Interviewer: The target is a HIT domain-containing protein from the Terrabacteria group: MDCLFCKMIKGDVPCKKIYEDDLVIGILDLYPDSDGHTLIIPKEHYEDLTKIPNELLIHINDVVKEIMPTLMDKMKAKSFSTRVNYGESQAIKHYHMHLLPNYHMKPVTIKQDEAYDILKDVFKSN

The starting binder is a nanobody: EVQLVESGGGLVQAGGFLRLSCELRGSTLDGYVVAWFRQAPGKEREFVAGMKHQSYYAEFVKGRFTISRDNAKSTVYLQMSSLKPEDTAIYFCARSNADFSSPYFEVFDYWGRGTQVTVSS

This is the structural model for those sequences.
């Protein structure tokens, strides 16, 4: 039984991918909480924060540090939040980090498809 | 504790219209995606329409259905028009617990029992 994110990583389910390296993907949320709302998802399945190896958490943070300035620039954001849910608030039991430009500072102004058009080639060929 | 209660299904002739309602009991709409799915006999459950800040529709809808909400009543509606026999299905209301929003049923944690829509030729 494969989880939704594992299916997306395999290519069996479509997603709006804006970032990829050997260890993680970055995809846009369909119903964003802020413009450019992105999920960073490890390619290997770890259920939650308590299961994911620390080395992979370090890599995810490095990715965030790398892409955040450009993501903020393209979304015209002046602030940036990350969020990791655990327990009942984690809908898919495959670890993921939310990236939220301008979270709670500005309303959502664009749909996922519009954000994708802006971001789809920005982080290509890392 | 959280219950989703659908109503408004029934038998209608092709070209007709129906309005489905989904009342969320024990919850508000705030911060959640609420969506309609449908399942025809022998088929997989498929996304129809969903709403949080904006509305989203499956391609087969082609402008025939409109999703809307009344926050004061904690209720989501699906206005269906230009109905076709292929729209015959059980229609389910679902709520996502909201850390990843997607049209795939795996992200929805609360489901109604469904309401039957039958469109005759």
């Amino acid at each position: 039984m494969d989880c939704l994110f594992c299916k997306m990583i395999k290519g069996d389910v479509p997603c709006k991918k804006i970032y990829e390296d050997d260890l993680v993907i970055g995809i846009l949320d369909l119903y964003p909480d802020s413009d450019g709302h992105t999920l960073i998802i490890p390619k290997e399945h770890y259920e939650d924060l308590t299961k994911i190896p620390n080395e992979l958490l370090i890599h995810i943070n490095d990715v965030v540090k790398e892409i955040m300035p450009t993501l903020m620039d393209k979304m015209k954001a002046k602030s940036f939040s990350t969020r990791v849910n655990y327990g009942e608030s984690q809908a898919i039991k495959h670890y993921h980090m939310h990236l939220l430009p301008n979270y709670h500072m500005k309303p959502v102004t664009i749909k996922q498809d519009e954000a994708y058009d802006i971001l789809k080639d920005v982080f290509k060929s890392n | 504790e959280v219950q989703l209660v659908e109503s408004g299904g029934g038998l209608v002739q092709a070209g007709g219209f129906l309005r489905l309602s989904c009342e969320l009991r024990g919850s508000t709409l705030d911060g959640y995606v609420v969506a309609w799915f449908r399942q025809a006999p022998g088929k997989e459950r498929e996304f129809v329409a969903g709403m949080k800040h904006q509305s989203y529709y499956a391609e087969f809808v082609k402008g025939r259905f409109t999703i809307s909400r009344d926050n004061a009543k904690s209720t989501v509606y699906l206005q269906m028009s230009s109905l076709k026999p292929e729209d015959t299905a059980i229609y389910f209301c679902a709520r996502s617990n909201a850390d990843f929003s997607s049209p795939y049923f795996e992200v929805f944690d609360y489901w109604g029992r469904g309401t039957q829509v039958t469109v005759s030729s």

Where do they meet?

Designer: The binder's CDR1 and CDR2 gather around target Tyr31, while CDR3 reaches a hydrophobic patch around target Phe5 and polar groups near His96. Numbering is sequential along each chain, without an antibody scheme. All structures and outcomes here are computed, and none is confirmed by experiment.

Interviewer: The first candidate has phenylalanine in place of binder Tyr56 and asparagine in place of Asp99. Is binding enhanced?

Designer: Tyr56 hydrogen-bonds to target Leu30, and Asp99 to target Ala91 and His96. Predicted binding is diminished. No reliable pose emerges, so the lost hydroxyl, the lost charge or both could be responsible.

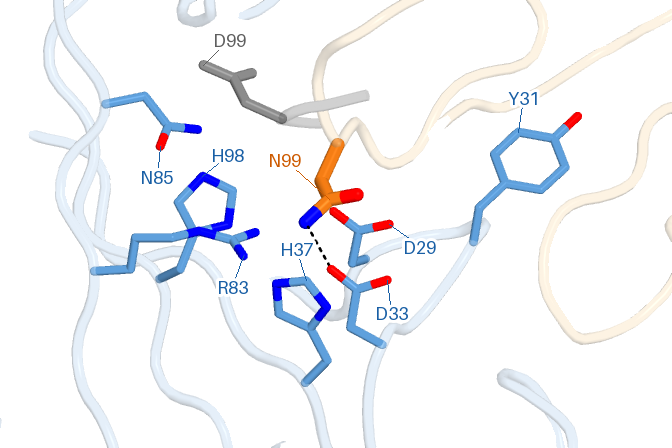
Asparagine replaces binder Asp99 near target Arg83, Asn85 and His98, with the old side chain gray, the new orange and target residues blue. Dashes in these pictures mark polar contacts in a single prediction; some don't hold up in repeat predictions, and the text doesn't count them.

Interviewer: Would phenylalanine in place of Asp99, with tryptophan in place of Pro103, leave binding unaffected?

Designer: Asp99 makes those hydrogen bonds, and Pro103 rests against target Leu30. Binding is predicted to drop. The pose is uncertain, though two large rings may be hard to accommodate.

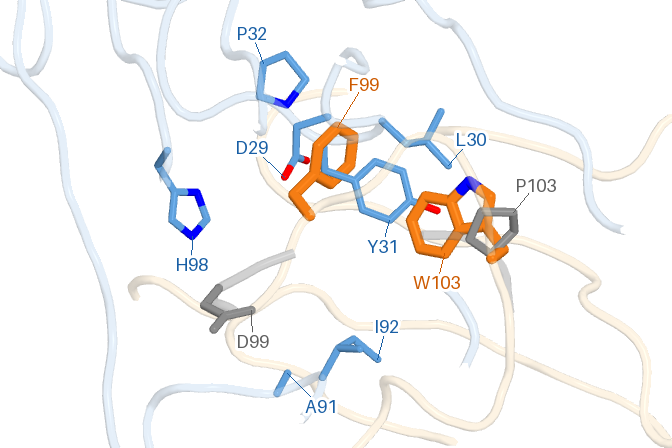
Phenylalanine 99 and tryptophan 103 are laid onto the earlier pose near target Leu30 and Ala91.

Interviewer: Does aspartate in place of Val107 make a stronger or weaker candidate?

Designer: Val107 lies against target Ile92. Weaker, the prediction suggests, with no dependable pose. In this version of the loop, a charge may suit that hydrophobic neighbour poorly.

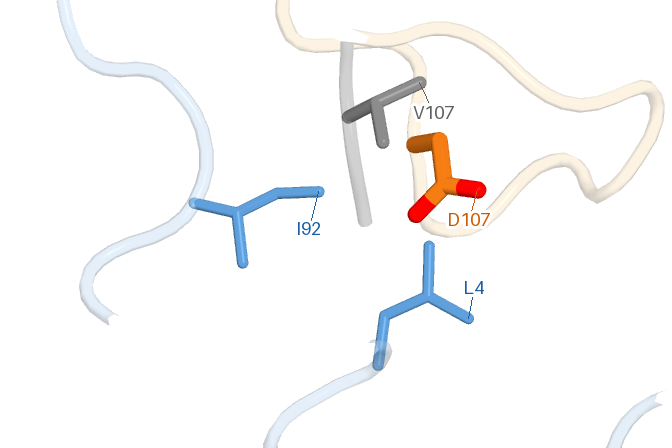
Aspartate replaces Val107 near target Leu4 and Ile92.

Interviewer: Could you check whether threonines in place of Asp99 and Ser101 give a stronger partner?

Designer: Asp99 bonds to target His96, and Ser101's backbone to target Asp29 and Leu30. A weaker one is predicted, so the starting design remains the current lead. Without a trustworthy pose, the cause is unclear.

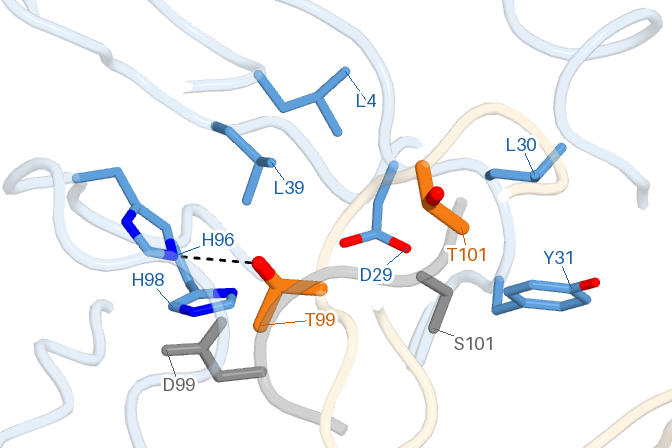
Threonines replace Asp99 and Ser101 near target Asp29, Leu30 and His96.

Interviewer: Is binding enhanced by histidine in place of Tyr56 and glycine in place of Ala98?

Designer: Tyr56 lies on target Leu30 and Tyr31, while Ala98 grazes target Arg83. Yes, predicted binding is enhanced, and both edits carry forward. His56 keeps the packing without the hydrogen bond, and binder Gly50 gains a backbone bond to target Tyr31, though Asp99's backbone loses one to target His98. Smaller residues may let the loops settle differently.

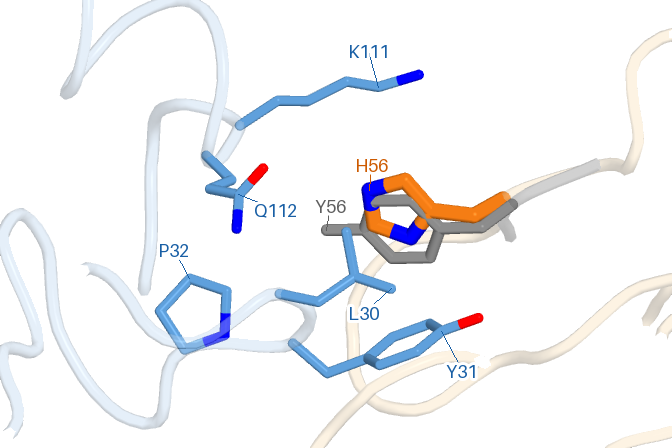
Histidine replaces Tyr56 beside target Leu30 and Tyr31.

Interviewer: Is binding unaffected by serine in place of Gly50, histidine in place of Ser101 and asparagine in place of Ser102?

Designer: Gly50 and Ser101 bond to the target's Asp29 to Tyr31 stretch, and Ser102 brushes target Leu4 and Leu30. Predicted binding drops sharply. Crowding is plausible, but no reliable pose confirms it.

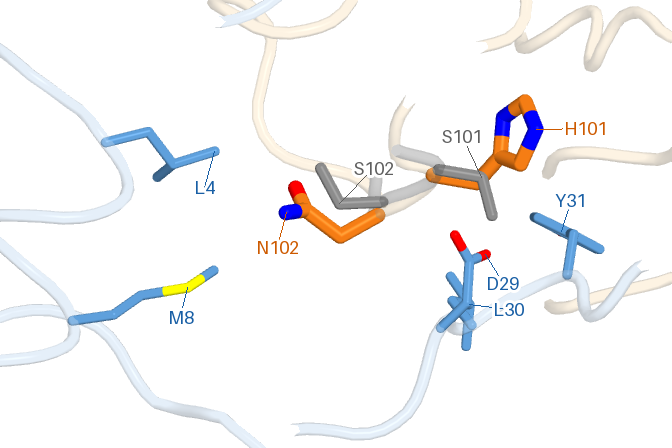
Histidine 101 and asparagine 102 are shown near target Leu4, Asp29 and Tyr31.

Interviewer: Are lysines in place of Val33 and Gly50 a stronger or weaker option?

Designer: Both original residues contact target Tyr31. Far weaker, by prediction, and the pose is unresolved. Long, charged side chains may not fit around that ring.

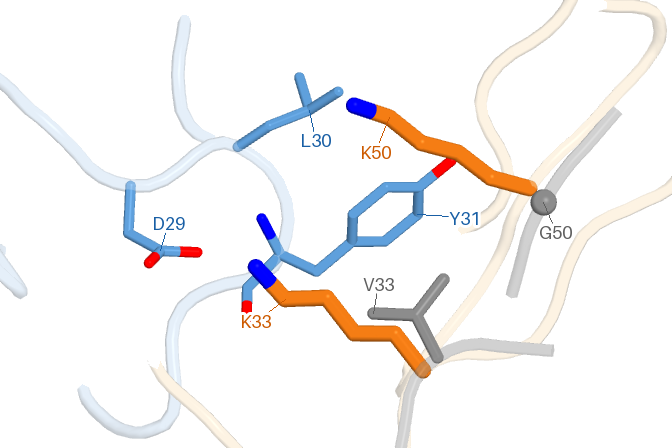
Lysines 33 and 50 are laid onto the earlier pose near target Tyr31.

Interviewer: Does glycine in place of Asn97, with valine in place of Pro103, give a stronger partner than the current lead?

Designer: Asn97 bonds to target Glu88's backbone, and Pro103 meets target Leu30. No, an equivalent one is predicted, and it isn't kept. Gly97 only skims target Ser89, and Val103 target Leu30, so contacts thin without an apparent net cost.

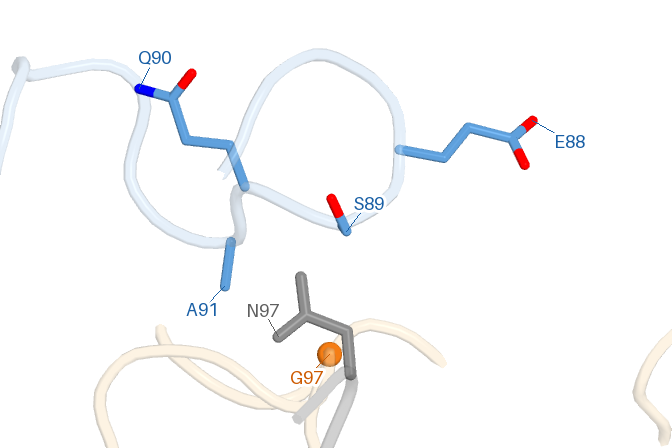
Glycine replaces Asn97 near target Glu88 and Ser89.

Interviewer: Is binding enhanced by phenylalanine in place of His56 and serine in place of Asp99?

Designer: His56 lies on target Leu30 and Tyr31, and Asp99 now bonds to target Asn85, Ala91, His96 and His98. No, predicted binding is greatly diminished, with no dependable pose. Serine may be too short for that network, although the other edit could contribute.

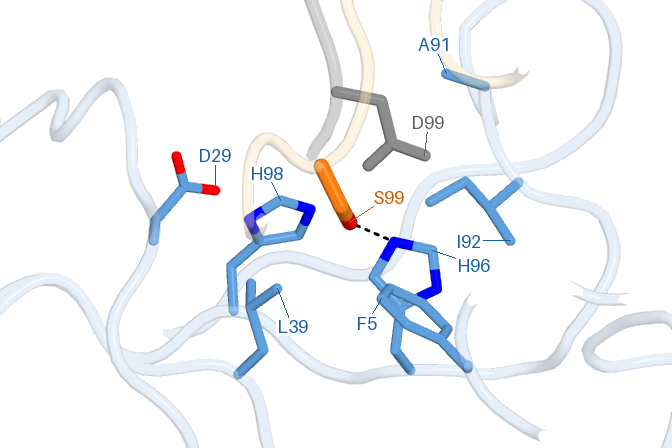
Serine replaces Asp99 near target Ala91, His96 and His98.

Interviewer: Would valine in place of Pro103, alone, leave binding unaffected?

Designer: Pro103 still rests on target Leu30. No, predicted binding rises greatly, making this the current lead. Val103 only grazes that leucine, so contacts don't explain the gain. Removing proline's backbone constraint may help, and the earlier tie suggests Gly97 offset that benefit.

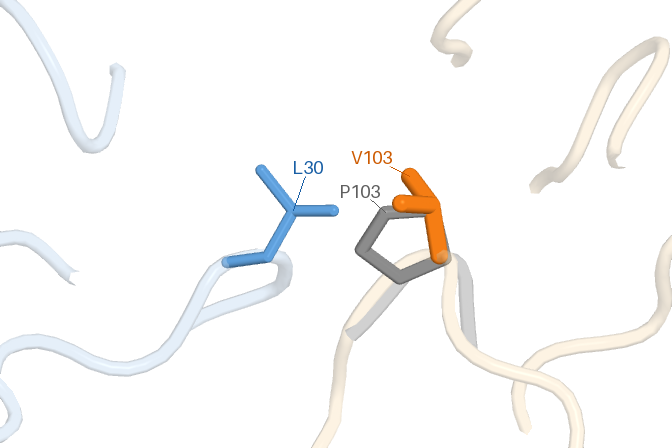
Valine replaces Pro103 beside target Leu30.

Interviewer: Take valine in place of Gln54, with alanines in place of Ser101 and Asp109. Stronger or weaker?

Designer: Gln54 brushes the target around Lys111, Ser101 bonds to target Asp29, Leu30 and Tyr31, and Asp109 skims target Glu88. Stronger, the prediction suggests, and all three stay. Val54 nestles against target Pro32 and Lys111, Ala101 keeps only its packing with target Tyr31, and Ala109 has no lasting contact. Binder Gly50 loses its bond, and Phe100 trades target Met8 and Ile27 for Ile92. New hydrophobic packing may outweigh the losses, but no single edit can be credited.

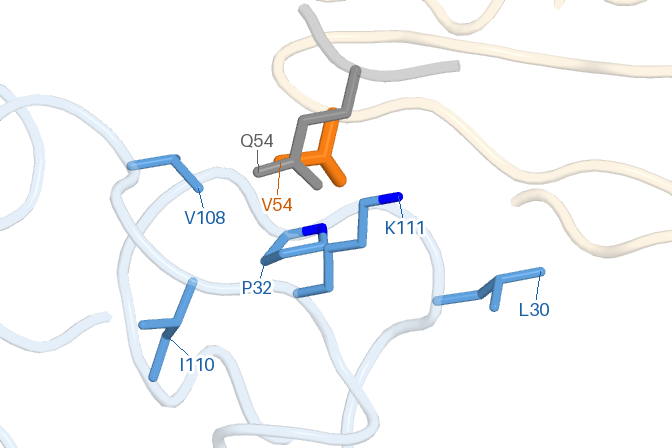
Valine replaces Gln54 near target Pro32 and Lys111.

Interviewer: Could you check whether leucine in place of Ser102 gives a stronger partner?

Designer: Ser102 lightly touches target Leu4, Leu30 and Tyr31. A weaker one is predicted. Leu102 packs against target Leu4, Met8 and Leu30, so added contact isn't enough. Its bulk may strain the loop.

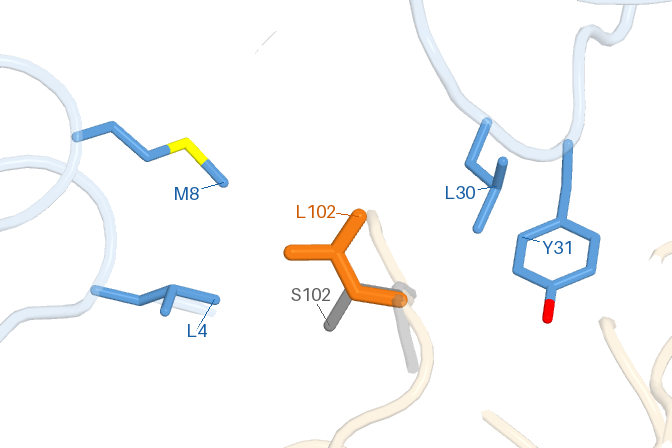
Leucine replaces Ser102 among target Leu4, Met8 and Leu30.

Interviewer: Is binding enhanced by isoleucine in place of Phe100?

Designer: Phe100 sits against target Phe5, Leu39 and Ile92. No, predicted binding is greatly diminished. Ile100 touches the same residues, so the explanation may be shape, with a flat ring filling this pocket better than a smaller, branched group.

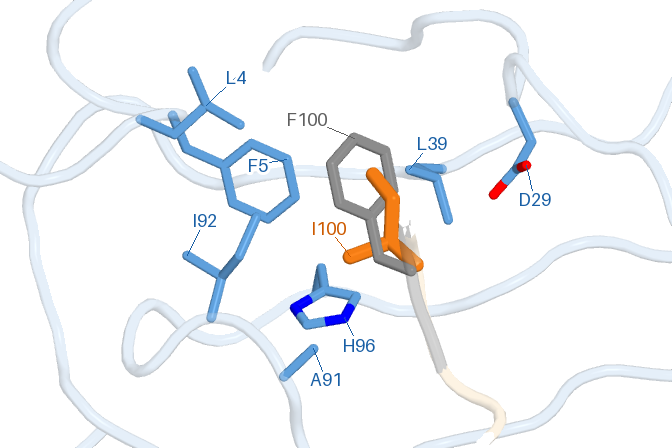
Isoleucine replaces Phe100 among target Phe5, Leu39 and Ile92.

Interviewer: Would tyrosine in place of Phe100, with glycine in place of Ser102, leave binding unaffected?

Designer: Phe100 occupies that pocket, and Ser102 has only its glancing contacts. No, predicted binding rises, and both edits join the current lead. Tyr100 additionally reaches target Leu4 and Met8. Gly102's backbone bonds to target Tyr31, while binder Ala101 loses its packing there. The larger aromatic group, a more flexible loop or both may help.

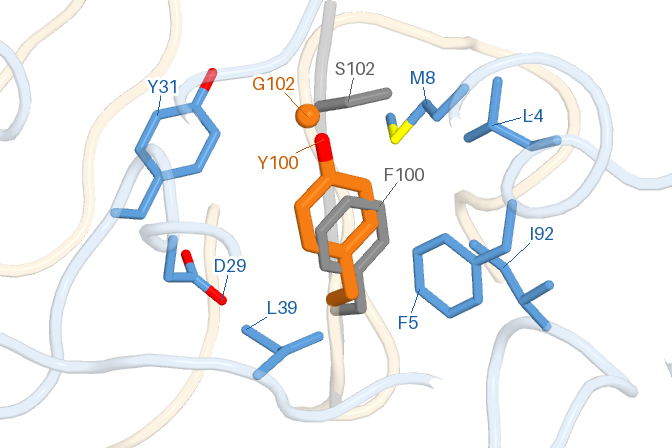
Tyrosine 100 and glycine 102 are shown near target Leu4, Phe5, Met8 and Tyr31.

Interviewer: Is the candidate stronger or weaker with glycine in place of Asn97 and aspartate in place of Val107?

Designer: Asn97 bonds to the backbones of target Glu88 and Ser89, and Val107 meets target Ile92. Neither: it is predicted to be equivalent, and isn't kept. Both new residues make only faint contact, while binder Ser55 gains a bond to target Lys111, and Asp99 to target Ser89. These may compensate, suggesting that the cost of these edits depends on the surrounding sequence.

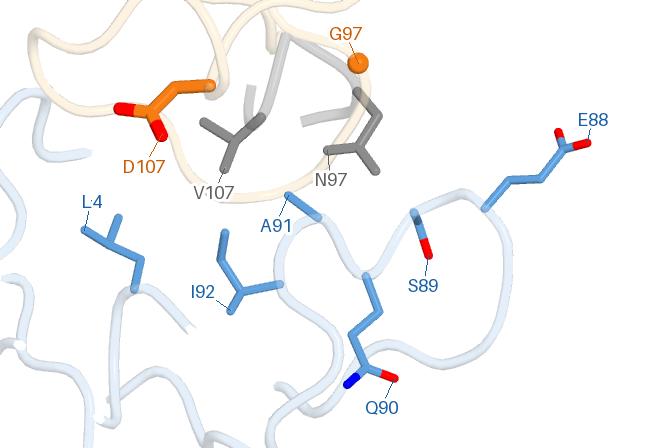
Glycine 97 and aspartate 107 are shown near target Leu4, Glu88 and Ile92.

Interviewer: Which design is best overall?

Designer: The one carrying Val54, His56, Gly98, Tyr100, Ala101, Gly102, Val103 and Ala109. Its interface is confidently modelled, and its predicted binding is far better than at the start: EVQLVESGGGLVQAGGFLRLSCELRGSTLDGYVVAWFRQAPGKEREFVAGMKHVSHYAEFVKGRFTISRDNAKSTVYLQMSSLKPEDTAIYFCARSNGDYAGVYFEVFAYWGRGTQVTVSS

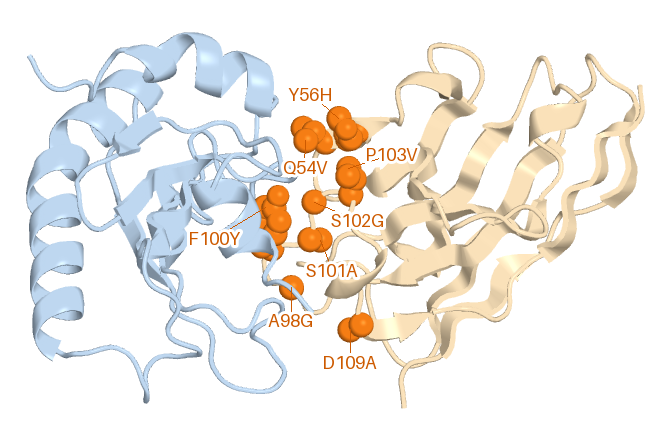
The final complex shows the target in pale blue and the binder in pale orange, with changed side chains as orange spheres.

Interviewer: What does this target want from a binder?

Designer: The predictions favor an aromatic ring at binder position 100, against target Phe5, Leu39 and Ile92, and aspartate at 99, bonding to target Asn85, His96 and His98. Every candidate replacing that aspartate fares worse, though each carries another edit. Around target Tyr31, the favored design has binder Val33 and His56, with Lys52 forming a salt bridge to target Asp33 and Val54 against target Pro32. Valine in place of Pro103 is the clearest single gain, while binder Asn97 and Val107 seem to matter only in some settings.

The predictions also favor keeping binder positions 50, 101 and 102 small, and avoiding paired lysines at 33 and 50, leucine at 102 and isoleucine at 100.